# Editing a minibinder against an AAA family ATPase from Bacillota

Target: MGSLRFTQENQNILFIGTSGVGKTHLATAIGIEGCKQGISTQFIRCSDLINKLQTARVQGRSEEVLRRYARFQILIIDEIGYLPIESVGAKLFFQLIERRYERKSTIITTNIPLSKWGNTFSDKMLANAILDRLVHHAKVIRITGRSY

Starting binder: NEYEIVRSLLDIFIEVADEIASQPNPTQEELENLLQGAIVLGLIVSQAMGVDKGTFESFLDDLSALAEEIGEDPTPEGIDRLREFVRNFVEENQ

Folding the sequences together gives this model.
């Protein structure tokens, strides 16, 4: 057993900022240092994650990539809502969130209100399902004071 | 060696916070960078040190309240308050 305590506590955190561009440099550096210390932490921009999942699907490697991102103790997904996500990408994203639900900690950063996520995910029912998984027991931190 | 992990993470955060506070006009972008860093740091430290969920949730509540007090036009003094808040959390839980 390493020197780290590995609790089963998970916490989803939603950070709603005023501008998302260029905001995660410190979080990235801290995550990299956490990985060196045995706490698997991965930072990824939302658009890059969606692209990886879609590419994996085309290549017949969806399960491999889903398992990889589902295993990180902490996954930081940056800039949700910056770009629209087409239906296939949104379904793949939901599959990842479902695998992480109540098992691992996911940090989401965004600069759009949660009420507008239906437009982002191209399907309001799917967006609501994603929000249910992310926001259930989540702590929401807002800079602009926008409420949900 | 949880102490070394915690100290290393805190040092990274403090270095950036000090750089930002050394300038007369910290930006909201810089404040948001620090807040996101504080969230990730708090979560990693909590998992490494076994901080219970209630204590970590209180940290996040207090962080959110501090962010609102600092506001959209941060000052070096506001950045210093954020730095010390994070330092105290880390030191109280190691």
């Amino acid at each position: 057993m390493g020197s780290l305590r590995f609790t089963q506590e998970n916490q989803n955190i939603l950070f709603i900022g005023t501008s998302g561009v260029g905001k995660t440099h410190l979080a990235t550096a801290i995550g990299i240092e956490g990985c060196k210390q045995g706490i698997s932490t991965q930072f990824i921009r939302c658009s890059d994650l969606i692209n990886k999942l879609q590419t994996a699907r085309v290549q017949g490697r969806s399960e491999e990539v889903l398992r990889r991102y589902a295993r990180f103790q902490i996954l930081i997904i940056d800039e949700i809502g910056y770009l629209p996500i087409e239906s296939v990408g949104a379904k793949l994203f939901f599959q990842l969130i479902e695998r992480r639900y109540e098992r691992k900690s996911t940090i989401i950063t965004t600069n759009i209100p949660l009420s507008k996520w239906g437009n982002t995910f191209s399907d309001k029912m799917l967006a609501n399902a994603i929000l249910d998984r992310l926001v259930h027991h989540a702590k929401v931190i807002r800079i602009t004071g926008r409420s949900y | 060696n949880e102490y070394e992990i915690v100290r290393s993470l805190l040092d990274i955060f403090i270095e950036v916070a000090d750089e930002i506070a050394s300038q007369p006009n910290p930006t909201q972008e810089e404040l948001e960078n620090l807040l996101q860093g504080a969230i990730v740091l708090g979560l990693i430290v909590s998992q490494a040190m076994g901080v219970d969920k209630g204590t970590f949730e209180s940290f996040l509540d207090d962080l959110s309240a501090l962010a609102e007090e600092i506001g959209e036009d941060p000052t070096p003094e506001g950045i210093d308050r954020l730095r010390e808040f994070v330092r105290n959390f880390v030191e109280e839980n190691q």

All structures and binding outcomes here are computed predictions, and none has been measured.

## Helix 2 and the target's T18 loop

Problem: What is the verdict on E32→L + M49→S in the binder's helix 2?

Solution: Strongly detrimental, by prediction, so the starting design remains the template, the best so far. Binder E32 packs against target F15, G17 and I143 and hydrogen-bonds to T18, while binder M49 has no steady contact. The variant finds no reliable binding pose, and either edit could be responsible.

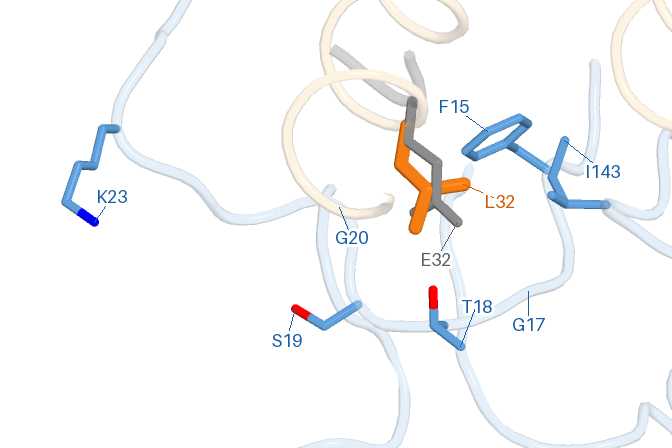
E32→L near target F15, T18 and I143, with the old side chain gray, the new one orange and target residues blue. The close-ups each come from a single predicted structure, whose polar contacts are dashed; a bond that most other predictions lack is treated as absent in the text.

Problem: Before I order N33→E, also in helix 2, does it hurt binding?

Solution: No, it is predicted to help, and it joins the template. The asparagine hydrogen-bonds to the backbone of target H25 and L26. Glutamate keeps the L26 bond and packs against L26 and K23, whose positive charge may suit it. Elsewhere, binder E29 loses its salt bridge to that lysine, and the backbone of binder V51 gains a hydrogen bond to target T7.

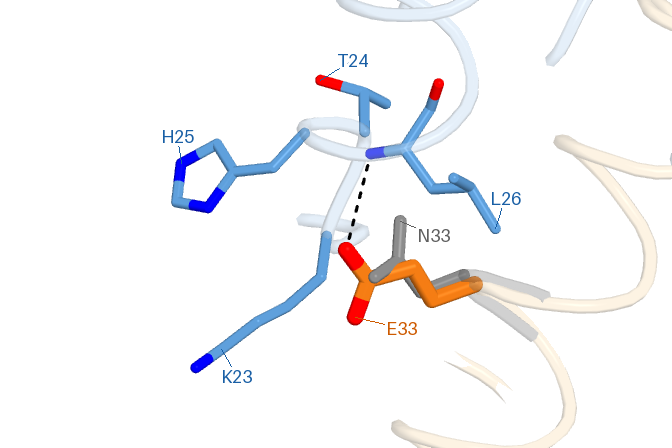
N33→E beside target K23, H25 and L26.

Problem: Does Q28→N + E29→M, early in helix 2, outperform the template?

Solution: No, it is predicted to fall far short. Binder Q28 hydrogen-bonds to target T18 and rests on I143, while binder E29 only grazes target K23. The variant has no dependable pose, and these few contacts do not show why.

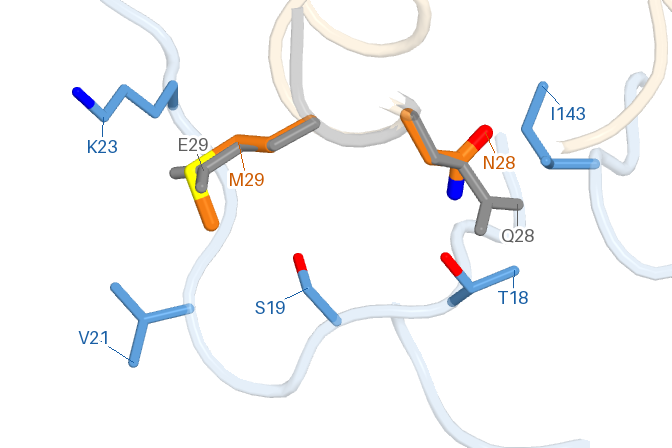
Q28→N + E29→M, overlaid on the template's pose near target T18, K23 and I143.

## Helices 2 and 3 over the target's strands

Problem: What is the verdict on L60→F + E72→K in helix 3?

Solution: Predicted to be beneficial, and both edits enter the template. Binder F60 lies against target I13 and K139, as the leucine does, and its larger ring may cover them better. Binder K72 just brushes target T144, where the glutamate has no steady partner. Binder E57 gains a salt bridge to target K139 and binder L63 reaches target I141, though binder F56 leaves target I13. Neither edit can be credited alone.

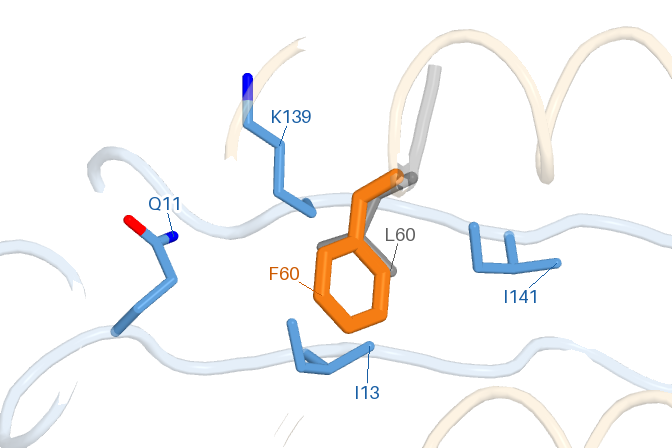
L60→F beside target I13, K139 and I141.

Problem: Would E57→V in helix 3 hurt binding?

Solution: Yes, predicted binding suffers badly. Valine still touches target K139 but cannot form the glutamate's salt bridge, and binder V40 and I44 each lose a contact. The missing charge may contribute, as may valine's poor fit in helices.

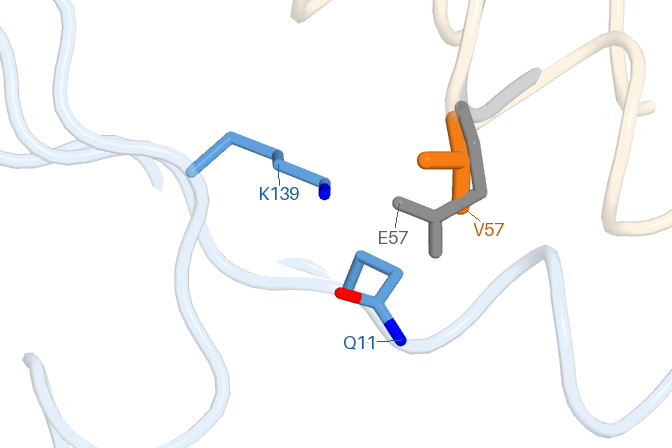
E57→V near target Q11 and K139.

Problem: Does L34→E + L35→Y in helix 2 beat the template?

Solution: No, it does far worse in the prediction. Binder L35 sits on target F15 and I143, while binder L34 hardly reaches target L26. No convincing pose survives. Tyrosine may crowd that nonpolar patch, or the new charge may disturb the binder's fold.

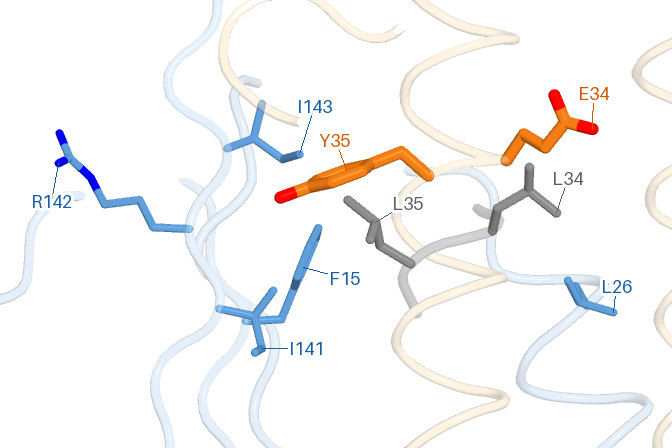
L34→E + L35→Y, overlaid on the template's pose near target F15, L26 and I143.

Problem: How is F56→L in helix 3 judged?

Solution: Highly detrimental, as modelled. Binder F56 packs only on target Q11, yet the leucine variant cannot be placed with confidence. That single contact hardly explains the loss; perhaps the ring also supports the binder's own helices.

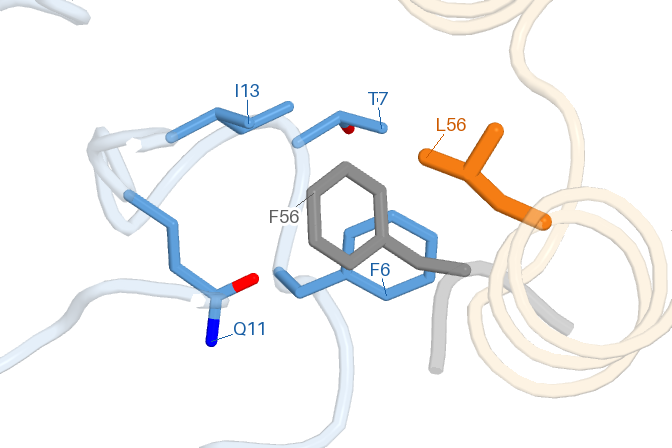
F56→L near target Q11 and I13.

Problem: Before I order E32→S in helix 2, will binding suffer?

Solution: No, the predicted effect is essentially neutral, and the template keeps E32. Serine retains only the contact with target F15, giving up G17, I143 and the hydrogen bonds to T18. Binder Q36 picks up target T109, while binder E33 loses target K23. The T18 bonds therefore seem dispensable, so losing them is unlikely to explain the first round.

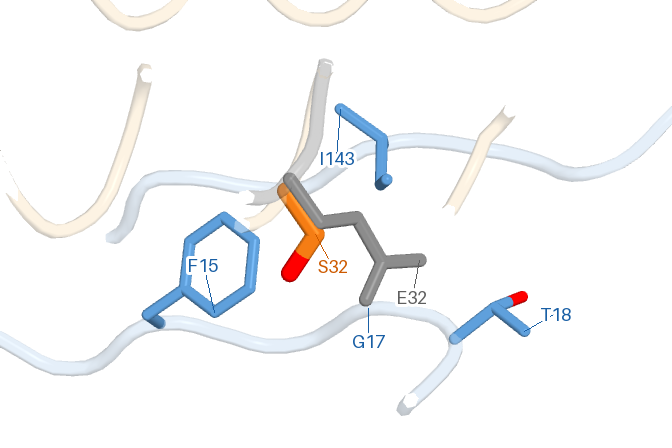
E32→S beside target F15, G17, T18 and I143.

Problem: Does I39→F, midway along helix 2, outperform the template?

Solution: No, it is expected to bind far less well. The isoleucine nestles among target I13, F15, I107 and I141. Phenylalanine loses I107, and binder E32 slips off target F15 and G17. The ring is probably too bulky for this hydrophobic site.

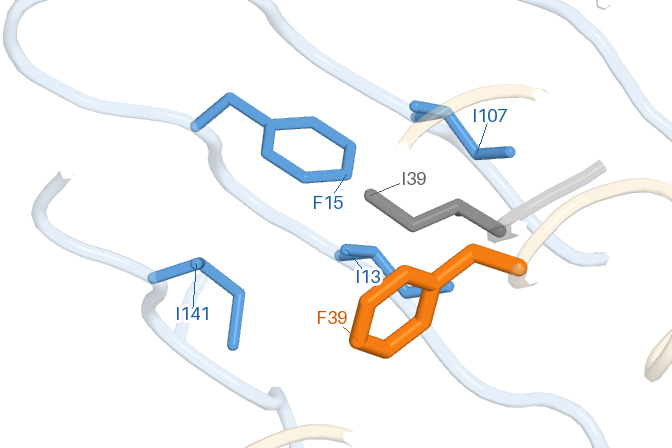
I39→F among target I13, F15, I107 and I141.

## The end of helix 2 near the target's I74

Problem: What is the verdict on the binder's Q47→S?

Solution: Detrimental, by prediction. The glutamine packs against target Q8 and I74 and hydrogen-bonds to the Q8 backbone. Serine touches target F6 instead, and is probably too short to reach the old partners.

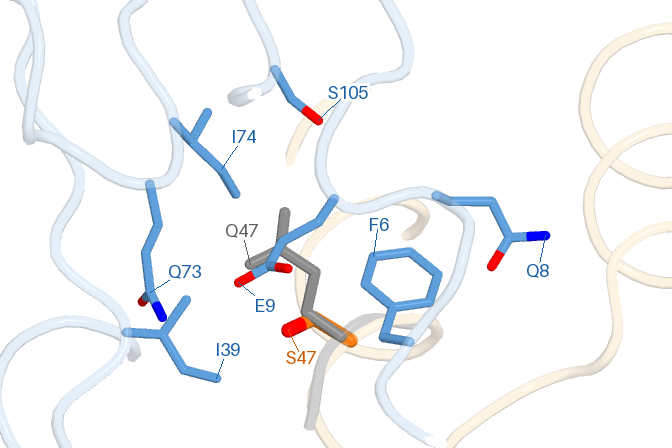
Q47→S near target F6, Q8 and I74.

Problem: Does the binder's L43→A hurt binding?

Solution: Yes, severely, in the model. The leucine contacts target I13, I74 and I107, and the alanine variant has no trustworthy pose. A lone methyl group likely leaves a gap among those isoleucines.

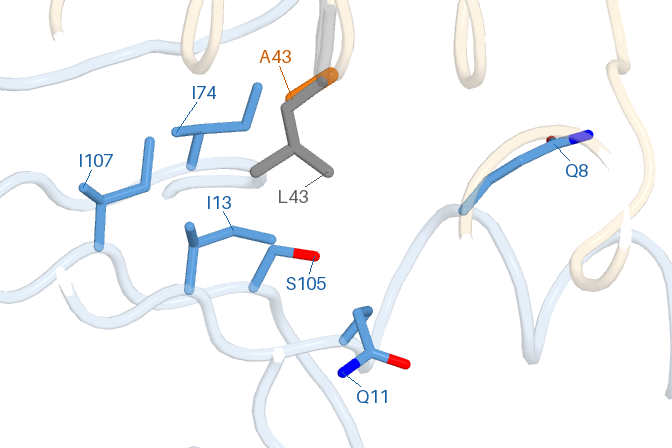
L43→A, overlaid on the template's pose near target I13, I74 and I107.

Problem: Does the binder's L43→Y + Q47→H improve on the template?

Solution: No, predicted binding is much poorer. Two rings replace side chains that share target I74, and no clear pose emerges. With the alanine result, this suggests position 43 needs a medium-sized nonpolar residue, although the histidine could also be at fault.

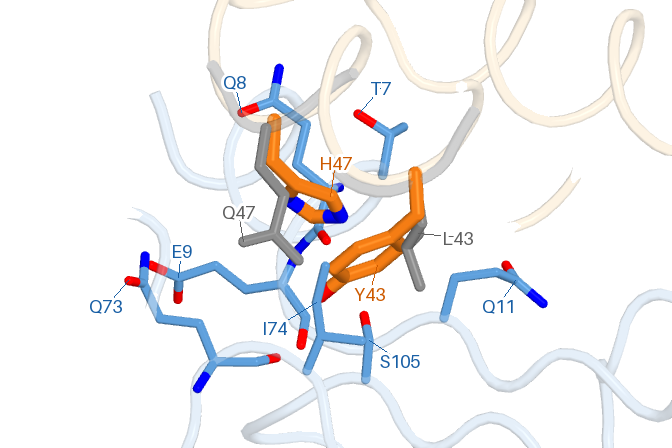
L43→Y + Q47→H, overlaid on the template's pose near target Q8, I74 and S105.

## The target's V140 strand and A27 helix

Problem: What is the verdict on S64→T in the binder's helix 3?

Solution: Very detrimental, as computed. Serine hydrogen-bonds to the backbone of target V140 and packs on I141. Threonine scarcely touches either, and binder F13, L31 and I44 each lose a contact. Its extra methyl may keep the helix from approaching the strand.

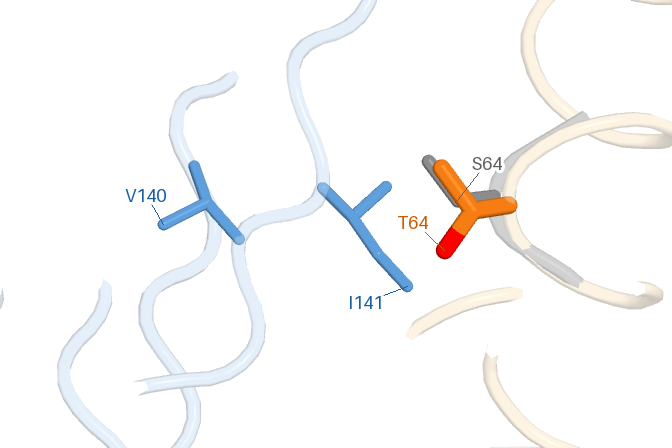
S64→T beside target V140 and I141.

Problem: Before I order Q28→I + Q36→L in helix 2, do they hurt binding?

Solution: No, they are predicted to help greatly, and both enter the template. Binder Q36 packs only on target F15, whereas leucine also reaches A27 and T109, plausibly a better match for this largely nonpolar spot. Position 28 makes only glancing contacts before and after. That points toward L36, but no round isolates it. Binder V40 loses target A27 and binder E57 loses its salt bridge, so that bridge seems not to be essential.

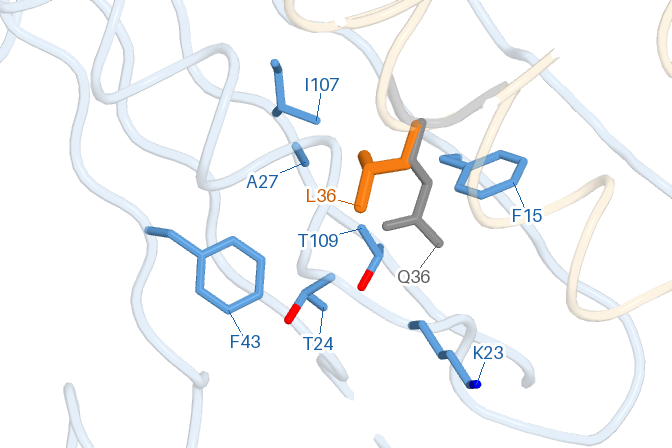
Q36→L among target F15, A27 and T109.

Problem: Does L9→Y in helix 1 + V40→F in helix 2 outperform the template?

Solution: No, its predicted binding is far weaker. Binder Y9 keeps the leucine's contacts with target I30 and E33 and adds A29. Binder F40 keeps target I30 but trades I76 for T41 and I74. Meanwhile, binder F13 and V16 both leave target L26, suggesting that one or both rings displace helix 1.

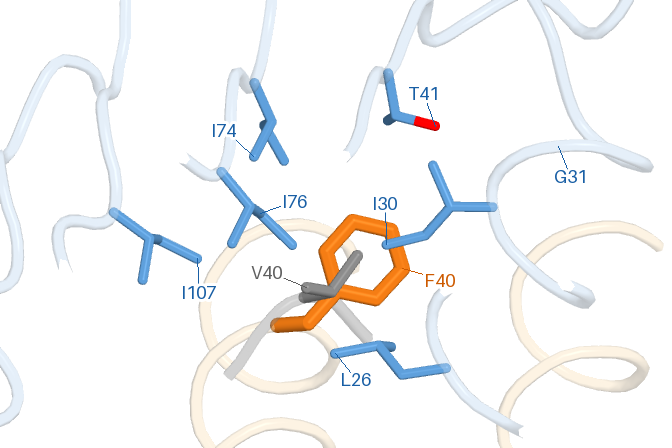
V40→F near target I30, T41, I74 and I76.

## What this target wants

The best design carries Q28→I + N33→E + Q36→L + L60→F + E72→K and is predicted to bind far better than the start.

Final binder: NEYEIVRSLLDIFIEVADEIASQPNPTIEELEELLLGAIVLGLIVSQAMGVDKGTFESFFDDLSALAEEIGKDPTPEGIDRLREFVRNFVEENQ

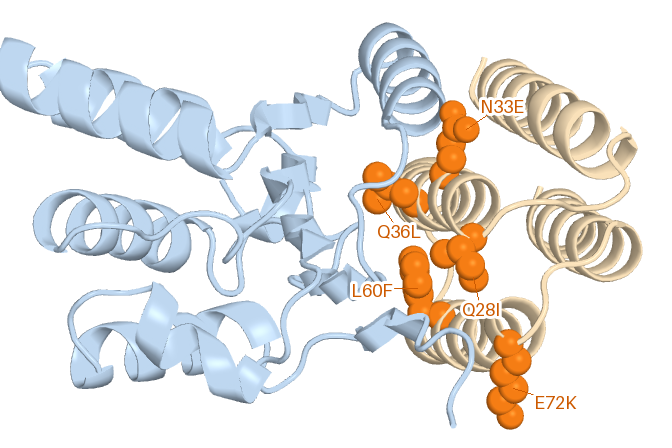
The whole final complex, with the target pale blue, the binder pale orange and side chains that differ from the start as orange spheres.

The predictions favor medium-sized aliphatic side chains along helix 2. Binder L35, L36, I39, V40 and L43 cover a hydrophobic surface that includes target I13, F15, I76, I107 and I143. On helix 1, binder L9, F13 and V16 rest against target I30 and L26. Helix 3 appears to suit aromatic rings at 56 and 60.

Around this core, the models favor binder E33 beside target K23, a long polar Q47, and a small S64 against the target's V140 backbone. Binder E57 and D61 supply acidic partners for target K139, while position 32 tolerates serine.

The predictions argue against phenylalanine at binder position 39, smaller residues at 43, 47 or 56, and β-branched ones at 57 or 64. Rings at 9, 35, 40 and 43 also look risky, though each appears only alongside a second edit.